Researcher: The target is a CheY-like two-component response regulator receiver from Campylobacterales: MNASMKEIIVYCNSIELLYVEDNEEARQFTMELLSRFFKNIAVCENGLEALEIFKVKDISLIMSDINMPKMDGIEMSKKIRDINQDVPIILLSAHNESSFKDSANHAGVTDYLEKPLNLSRLIELLNSFANQQDMEK

The starting binder is a 115-residue nanobody: QVQLVESGGGLVQAGGSLRLSCAASGFTYPIKYWAWYRQAPGKEREWVAAIRLNTNKAKYADSVKGRFTISRDNAKNTVYLQMNSLKPEDTAVYYCYVEARRTYWGQGTQVTVSA

Predicted starting complex, target first:
């Protein structure tokens, strides 16, 4: 494991991830990958549940599906931005899905990843957040 | 509309120098983080250098430490990458990356270092 990868793991272990996914199969598949990086993951099934968890836990990174019952990922993002302007919000899109991006950008979403998660794109994203944390000191 | 415009790429012989620029415009939120990434043919895009604006701290990948320097000009809303002692393995498309509220990528500028 190179030095960059070690720094990414240190970062991921130092924070709590909020992962939001309503589909049980997709959730289990994605959790297998995320658990290789993150020690602490709060898992929710919709935007309403996620918003409540965000209010009571110290969440440093959000990864959420877009289409979910009760509150979708875009509406969730707007509500989170009402209380926190800084936390990175990453929306997970289905392959070939791009119509949401204008609305998501106005909602304050930070970035996007396609499902199923591509390892190299995930590492690139986490590298940026790890660097930003390291440079806060 | 946000724009990132990279410039300063080109062809240079090993041991030479180049200075890359990335000019930002159209941002409505404060820029928090500037970075340079690079992608060589057939390889994954990799981080090179970054500067965090609230602390004014710079950080470098091990492969470029001591040879590359990141700096900024706030009046011009521009970040620079001074690349010295260039090696053929530095050949890549170099991308400007900015995080304000969202992440933004530039279009890239080619750097080619010949033996």
């Amino acid at each position: 494991m190179n030095a960059s990868m070690k720094e990414i793991i240190v970062y991921c272990n130092s924070i709590e991830l909020l992962y939001v996914e309503d589909n049980e199969e997709a959730r289990q598949f994605t959790m297998e990958l995320l658990s290789r990086f993150f020690k602490n993951i709060a898992v929710c099934e919709n935007g309403l549940e996620a918003l409540e968890i965000f209010k009571v836990k110290d969440i440093s990174l959000i990864m959420s599906d877009i289409n979910m019952p009760k509150m979708d990922g875009i509406e969730m993002s707007k509500k989170i931005r009402d209380i926190n302007q800084d936390v990175p919000i990453i929306l997970l899109s289905a392959h070939n899905e791009s119509s949401f991006k204008d609305s998501a950008n106005h909602a304050g979403v930070t970035d996007y990843l396609e499902k199923p998660l591509n390892l190299s794109r995930l590492i690139e994203l986490l590298n940026s957040f790890a660097n930003q944390q390291d440079m806060e000191k | 509309q946000v724009q990132l415009v990279e410039s300063g790429g080109g062809l240079v012989q090993a041991g030479g120098s180049l200075r890359l620029s990335c000019a930002a415009s159209g941002f409505t939120y404060p820029i928090k983080y500037w970075a340079w990434y690079r992608q060589a043919p057939g390889k994954e895009r990799e981080w090179v250098a970054a500067i965090r604006l609230n602390t004014n701290k710079a950080k470098y990948a091990d492969s470029v430490k001591g040879r590359f320097t990141i700096s900024r000009d706030n009046a011009k809303n521009t970040v620079y990458l001074q690349m010295n002692s260039l090696k053929p393995e530095d050949t890549a498309v170099y991308y400007c990356y900015v995080e304000a509220r969202r992440t933004y990528w530039g279009q890239g500028t080619q750097v080619t270092v010949s033996a």

Where does it sit?

Modeller: Mainly along the target's C-terminal helix, from S120 to E136, with CDR3 reaching the target's N105, T110 and D111. All structures and binding effects here are computed, not measured. Numbering runs sequentially along each chain, without an antibody scheme.

Researcher: What happens with Y to F at position 33 in CDR1 and R to G at position 101 in CDR3?

Modeller: Computed binding goes down sharply. In the parent, meaning the best design so far, Y33 hydrogen-bonds to target N131, and R101 rests against target G108. Phenylalanine lacks the hydroxyl and glycine may loosen the loop, but the variant has no reliable placement, and either substitution could be responsible.

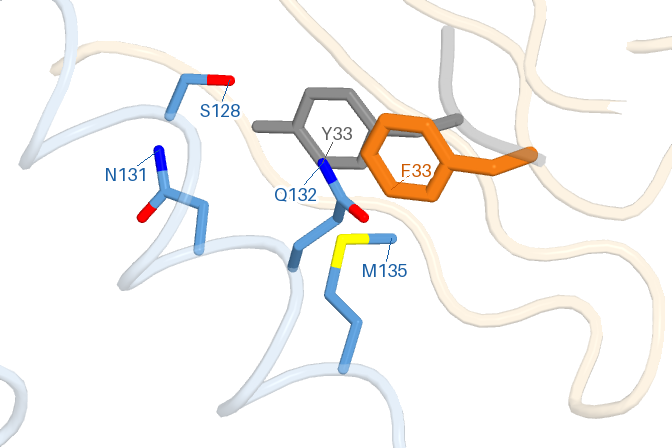
Y to F at position 33 near target S128, N131, Q132 and M135, with the old side chain gray, the new one orange and target residues blue. Each close-up shows one of several predicted models, with close polar atoms joined by dashes; a bond that most other predictions lack is treated as absent in the text.

Researcher: And R to P at position 101 with T to S at position 103, both in CDR3?

Modeller: That is computed to be strongly unfavorable. The parent's T103 pairs its backbone with that of target T110, and both touches and hydrogen-bonds to target D111. No convincing complex emerges. Proline may distort this stretch, or serine may support it less well.

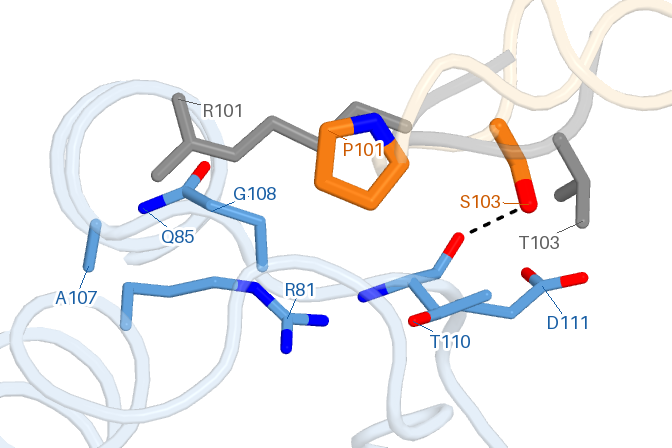
R to P at position 101 and T to S at position 103, near target R81, G108, T110 and D111.

Researcher: What about A to V at position 50 in CDR2 and Y to F at position 97 in CDR3?

Modeller: Computed binding falls a long way. Binder A50 lies against target M135, where valine may be too bulky, and Y97 hydrogen-bonds to target S128, which phenylalanine's side chain cannot do. The variant's position is too uncertain to separate these possibilities.

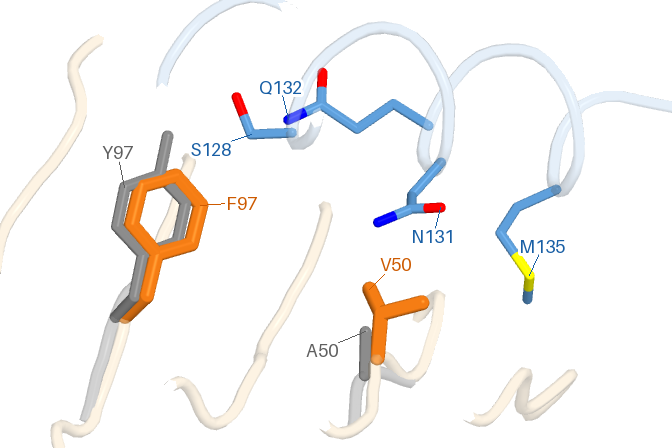
Y to F at position 97 and A to V at position 50, near target S128 and M135.

Researcher: How about R to K at position 52 in CDR2 with T to R at position 103?

Modeller: Computed binding is essentially unchanged, so the parent stays. Lysine keeps the salt bridge to target E136, while R103 keeps the backbone bond and forms salt bridges to target D111 and E124. However, binder R45 loses its own bridge to E124, and binder Y33 and Y37 lose hydrogen bonds. Gains and losses may cancel.

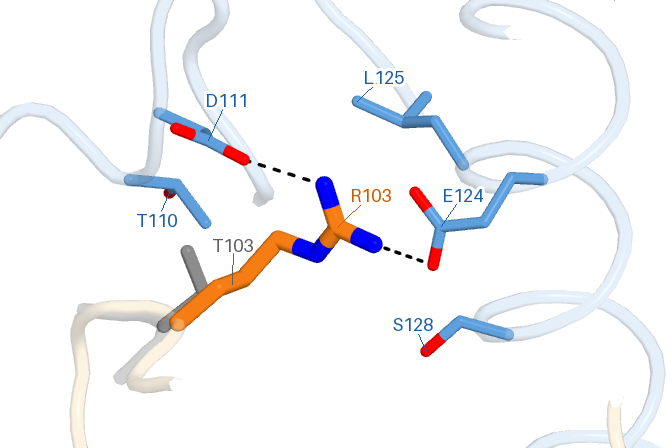
T to R at position 103, near target T110, D111, E124 and L125.

Researcher: What does T to I at position 55 in CDR2 do?

Modeller: It is computed to be very unfavorable. Threonine hydrogen-bonds to the backbone of target M135 and touches target E136. Isoleucine yields no dependable pose, perhaps because a larger, nonpolar side chain suits this polar helix end poorly.

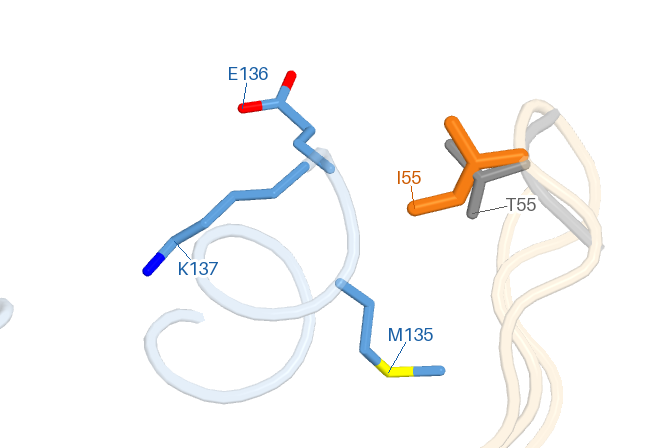
T to I at position 55, overlaid on the parent's pose near target M135, E136 and K137.

Researcher: And I to V at position 51, also in CDR2?

Modeller: Computed binding goes down. Both side chains only graze target M135, so direct contacts do not explain it. Binder Y33 loses its hydrogen bond to target N131, which suggests an indirect shift.

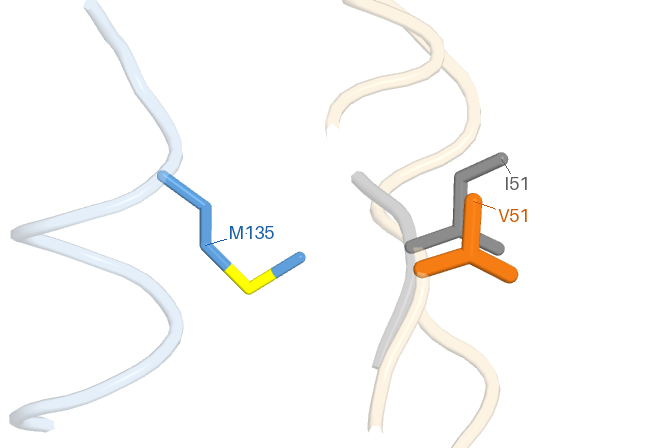
I to V at position 51, near target M135.

Researcher: What comes of R to P at position 52 with E to M at position 99 in CDR3?

Modeller: Computed binding goes up greatly, and this becomes the parent. Binder E99 hydrogen-bonds to target Q132, whereas methionine lies against target S128 and F129. Proline gives up the salt bridge to target E136 but still touches M135. Binder Y33 moves its hydrogen bond from target N131 to the S128 backbone, and binder T55 loses its bond to M135. Nonpolar contact with F129 plausibly helps, though the trial isolates neither substitution.

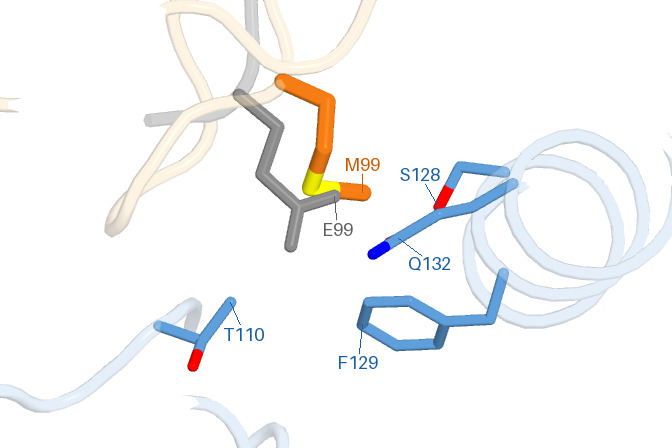
E to M at position 99, near target S128, F129 and Q132.

Researcher: On that parent, what about T to S at position 103 alone?

Modeller: Computed binding drops steeply. Serine keeps the hydrogen bonds to target T110 and D111 but loses the packing against D111, and binder M99 loses contact with target S128. Threonine's methyl group seems to help seat CDR3 in a way hydrogen bonds alone do not.

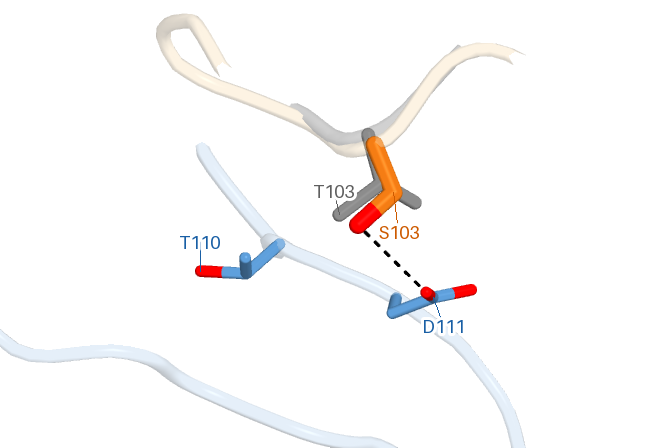
T to S at position 103, near target T110 and D111.

Researcher: And P to E at position 52?

Modeller: This is computed to be highly unfavorable. Proline rests on target M135, while the glutamate variant cannot be placed with confidence. Repulsion from target D134 and E136 is a likely reason, consistent with arginine and lysine being accommodated here.

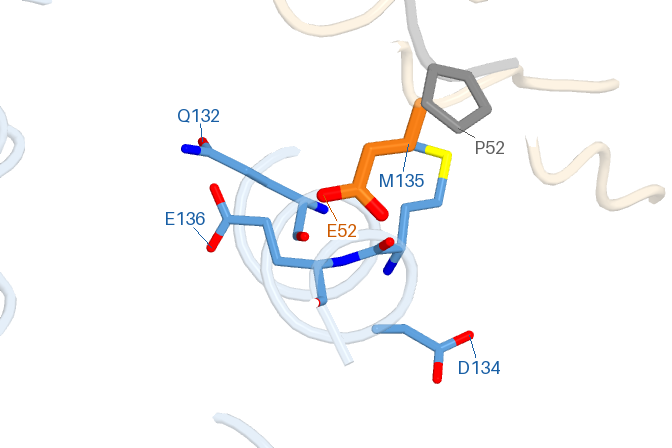
P to E at position 52, overlaid on the parent's pose near target D134, M135 and E136.

Researcher: How does K to H at position 32 in CDR1 fare?

Modeller: Computed binding goes far down. Lysine only brushes target D86 and Q132, and the variant has no trustworthy pose, so the contacts leave this unexplained. Losing positive charge near D86 might contribute.

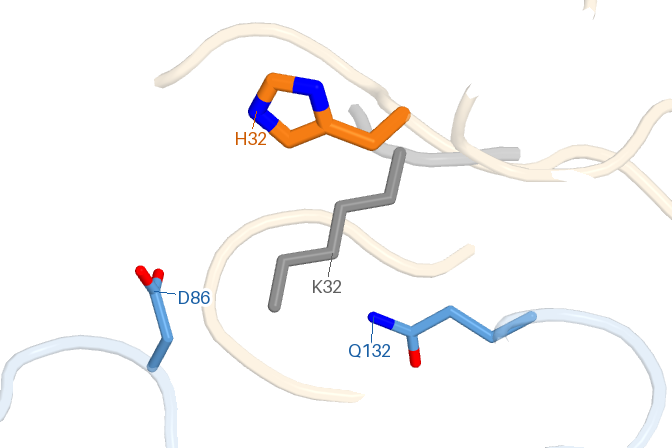
K to H at position 32, overlaid on the parent's pose near target D86 and Q132.

Researcher: What about Y to L at position 33 with R to Q at position 101?

Modeller: The pair is computed to be unfavorable. Glutamine removes a positive charge beside target R81 and adds hydrogen bonds involving target Q85 and T110. Leucine, however, loses tyrosine's bond to the target S128 backbone and its contact with M135. Elsewhere in the binder, Y29 and K32 gain hydrogen bonds, while Y37 and K59 lose theirs to target N127 and N131. The losses along the helix may outweigh the gains at the loops.

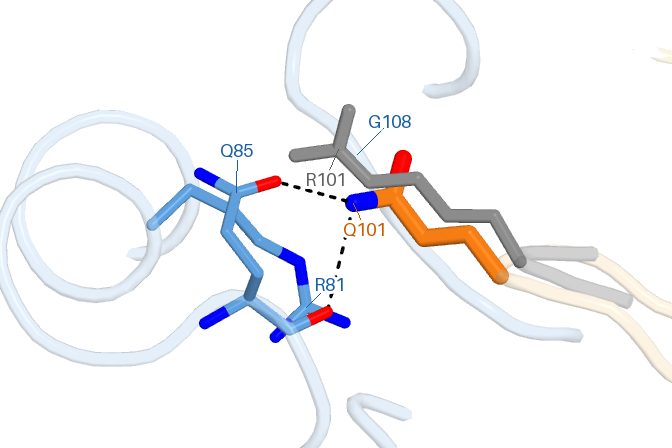
R to Q at position 101, near target R81, Q85 and G108.

Researcher: And K to D at position 59 in CDR2 with R to S at position 101?

Modeller: There is a large fall in computed binding. The parent's K59 forms salt bridges with target E7 and D134, which aspartate would probably repel. Serine may also be too short to keep arginine's bond to target Q85. No credible complex is predicted, and the two effects cannot be separated.

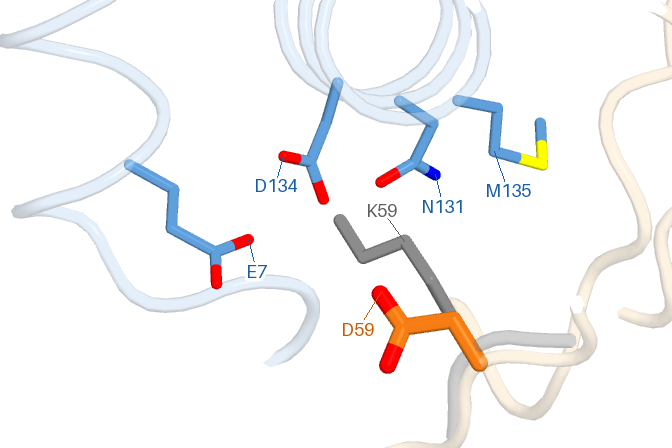
K to D at position 59, overlaid on the parent's pose near target E7, N131 and D134.

Researcher: What does P to V at position 52 give?

Modeller: It is computed to be favorable, so V52 joins M99 in the parent. Valine keeps the contact with target M135 and adds E136, which binder N54 now touches too. Hydrogen bonding to target S128 passes from binder Y33 and Y97 to Y37. A compact nonpolar side chain without proline's backbone restriction may let CDR2 settle more closely.

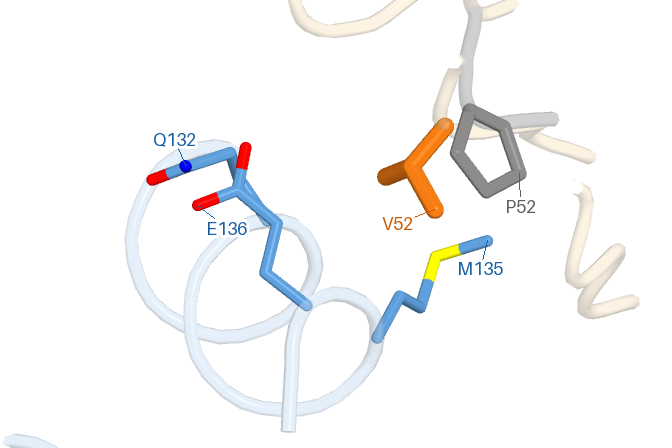
P to V at position 52, near target Q132, M135 and E136.

Researcher: How about Y to W at position 33 with R to W at position 101?

Modeller: Together they are computed to be strongly unfavorable. The parent's Y33 nestles among target S128, N131, Q132 and M135, while its R101 sits near target R81. Either tryptophan could crowd its surroundings, but the variant's placement is too doubtful to tell.

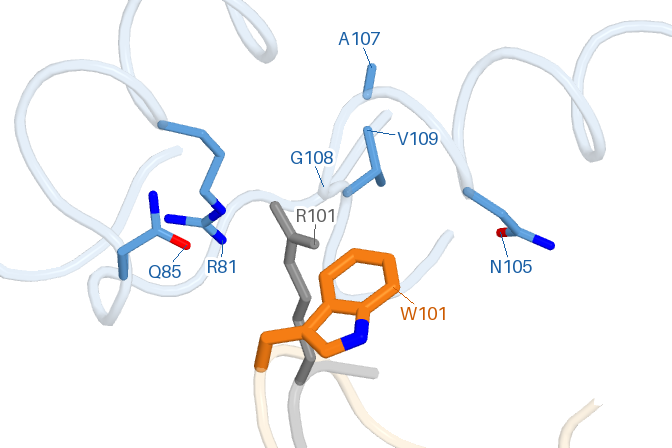
R to W at position 101, near target R81, Q85, N105 and G108.

Researcher: And Y to I at position 33 with R to Q at position 101?

Modeller: Computed binding goes down heavily. Glutamine gains a hydrogen bond to target Q85, but of tyrosine's partners isoleucine keeps only target Q132. Binder Y37 loses its bonds to target N127 and S128, and binder W47 comes away from N127. As with leucine, the missing ring may weaken the fit along the helix, although neither trial separates it from the glutamine.

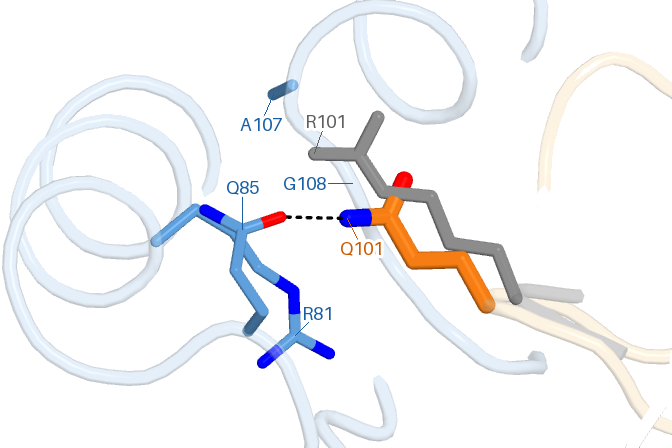
R to Q at position 101, near target R81, Q85 and G108.

Researcher: What about K to T at position 57 in CDR2 with R to Y at position 102 in CDR3?

Modeller: That is computed to be very unfavorable. In the parent, K57 leans on target M135, and R102 touches and hydrogen-bonds to target N105. The variant has no well-defined pose. Threonine may lack the reach, or tyrosine the flexibility, to replace those contacts.

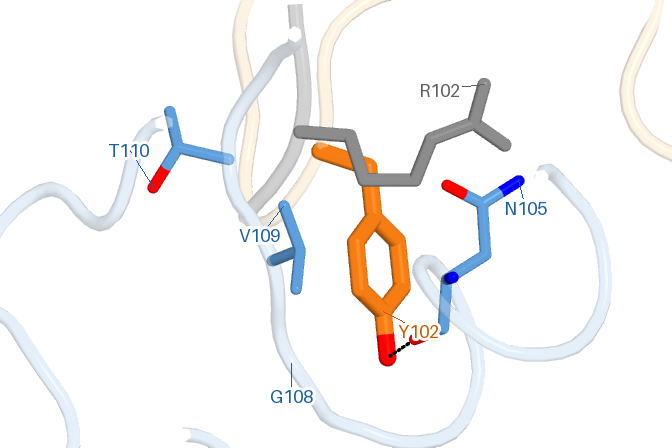
R to Y at position 102, near target N105, G108, V109 and T110.

Researcher: Which design is best overall?

Modeller: The one carrying R to V at position 52 and E to M at position 99. Its computed binding is far above the starting design's, and its interface is predicted with confidence: QVQLVESGGGLVQAGGSLRLSCAASGFTYPIKYWAWYRQAPGKEREWVAAIVLNTNKAKYADSVKGRFTISRDNAKNTVYLQMNSLKPEDTAVYYCYVMARRTYWGQGTQVTVSA

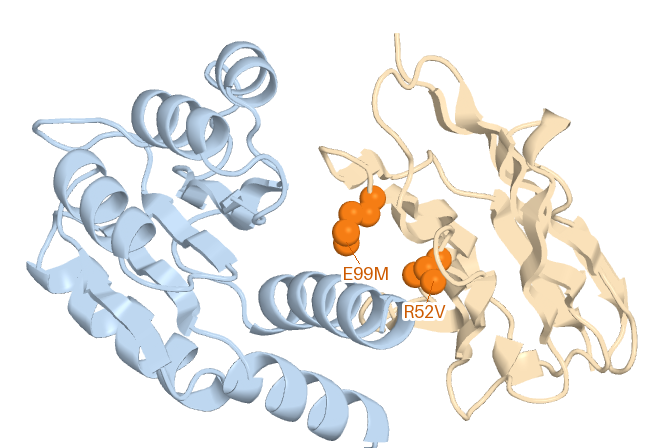
The whole final complex, with the target pale blue, the binder pale orange and side chains that differ from the start as orange spheres.

Researcher: So what does this target want from a binder?

Modeller: The predictions favor close packing along the target's C-terminal helix. That means methionine at binder position 99 against target F129, valine at 52 beside target M135, and tyrosine at 33 among target S128, N131 and Q132, although positions 33 and 99 only ever change alongside another.

Around this core, they favor keeping the polar anchors: binder K59 between target E7 and D134, T55 at the helix end, and a residue at 103 that both pairs with the target T110 backbone and packs against D111, as threonine and arginine do. The framework also takes part, with Y37, E44, R45, W47 and W105 meeting the target helix, though no trial varies them.

The predictions argue against acidic side chains near target D134 and E136, and against assuming that small or peripheral substitutions are harmless, as binder positions 32, 51 and 103 show. Even binder R101, despite facing the like charge of target R81, is reasonable to keep, since every pair of substitutions that replaces it lowers computed binding.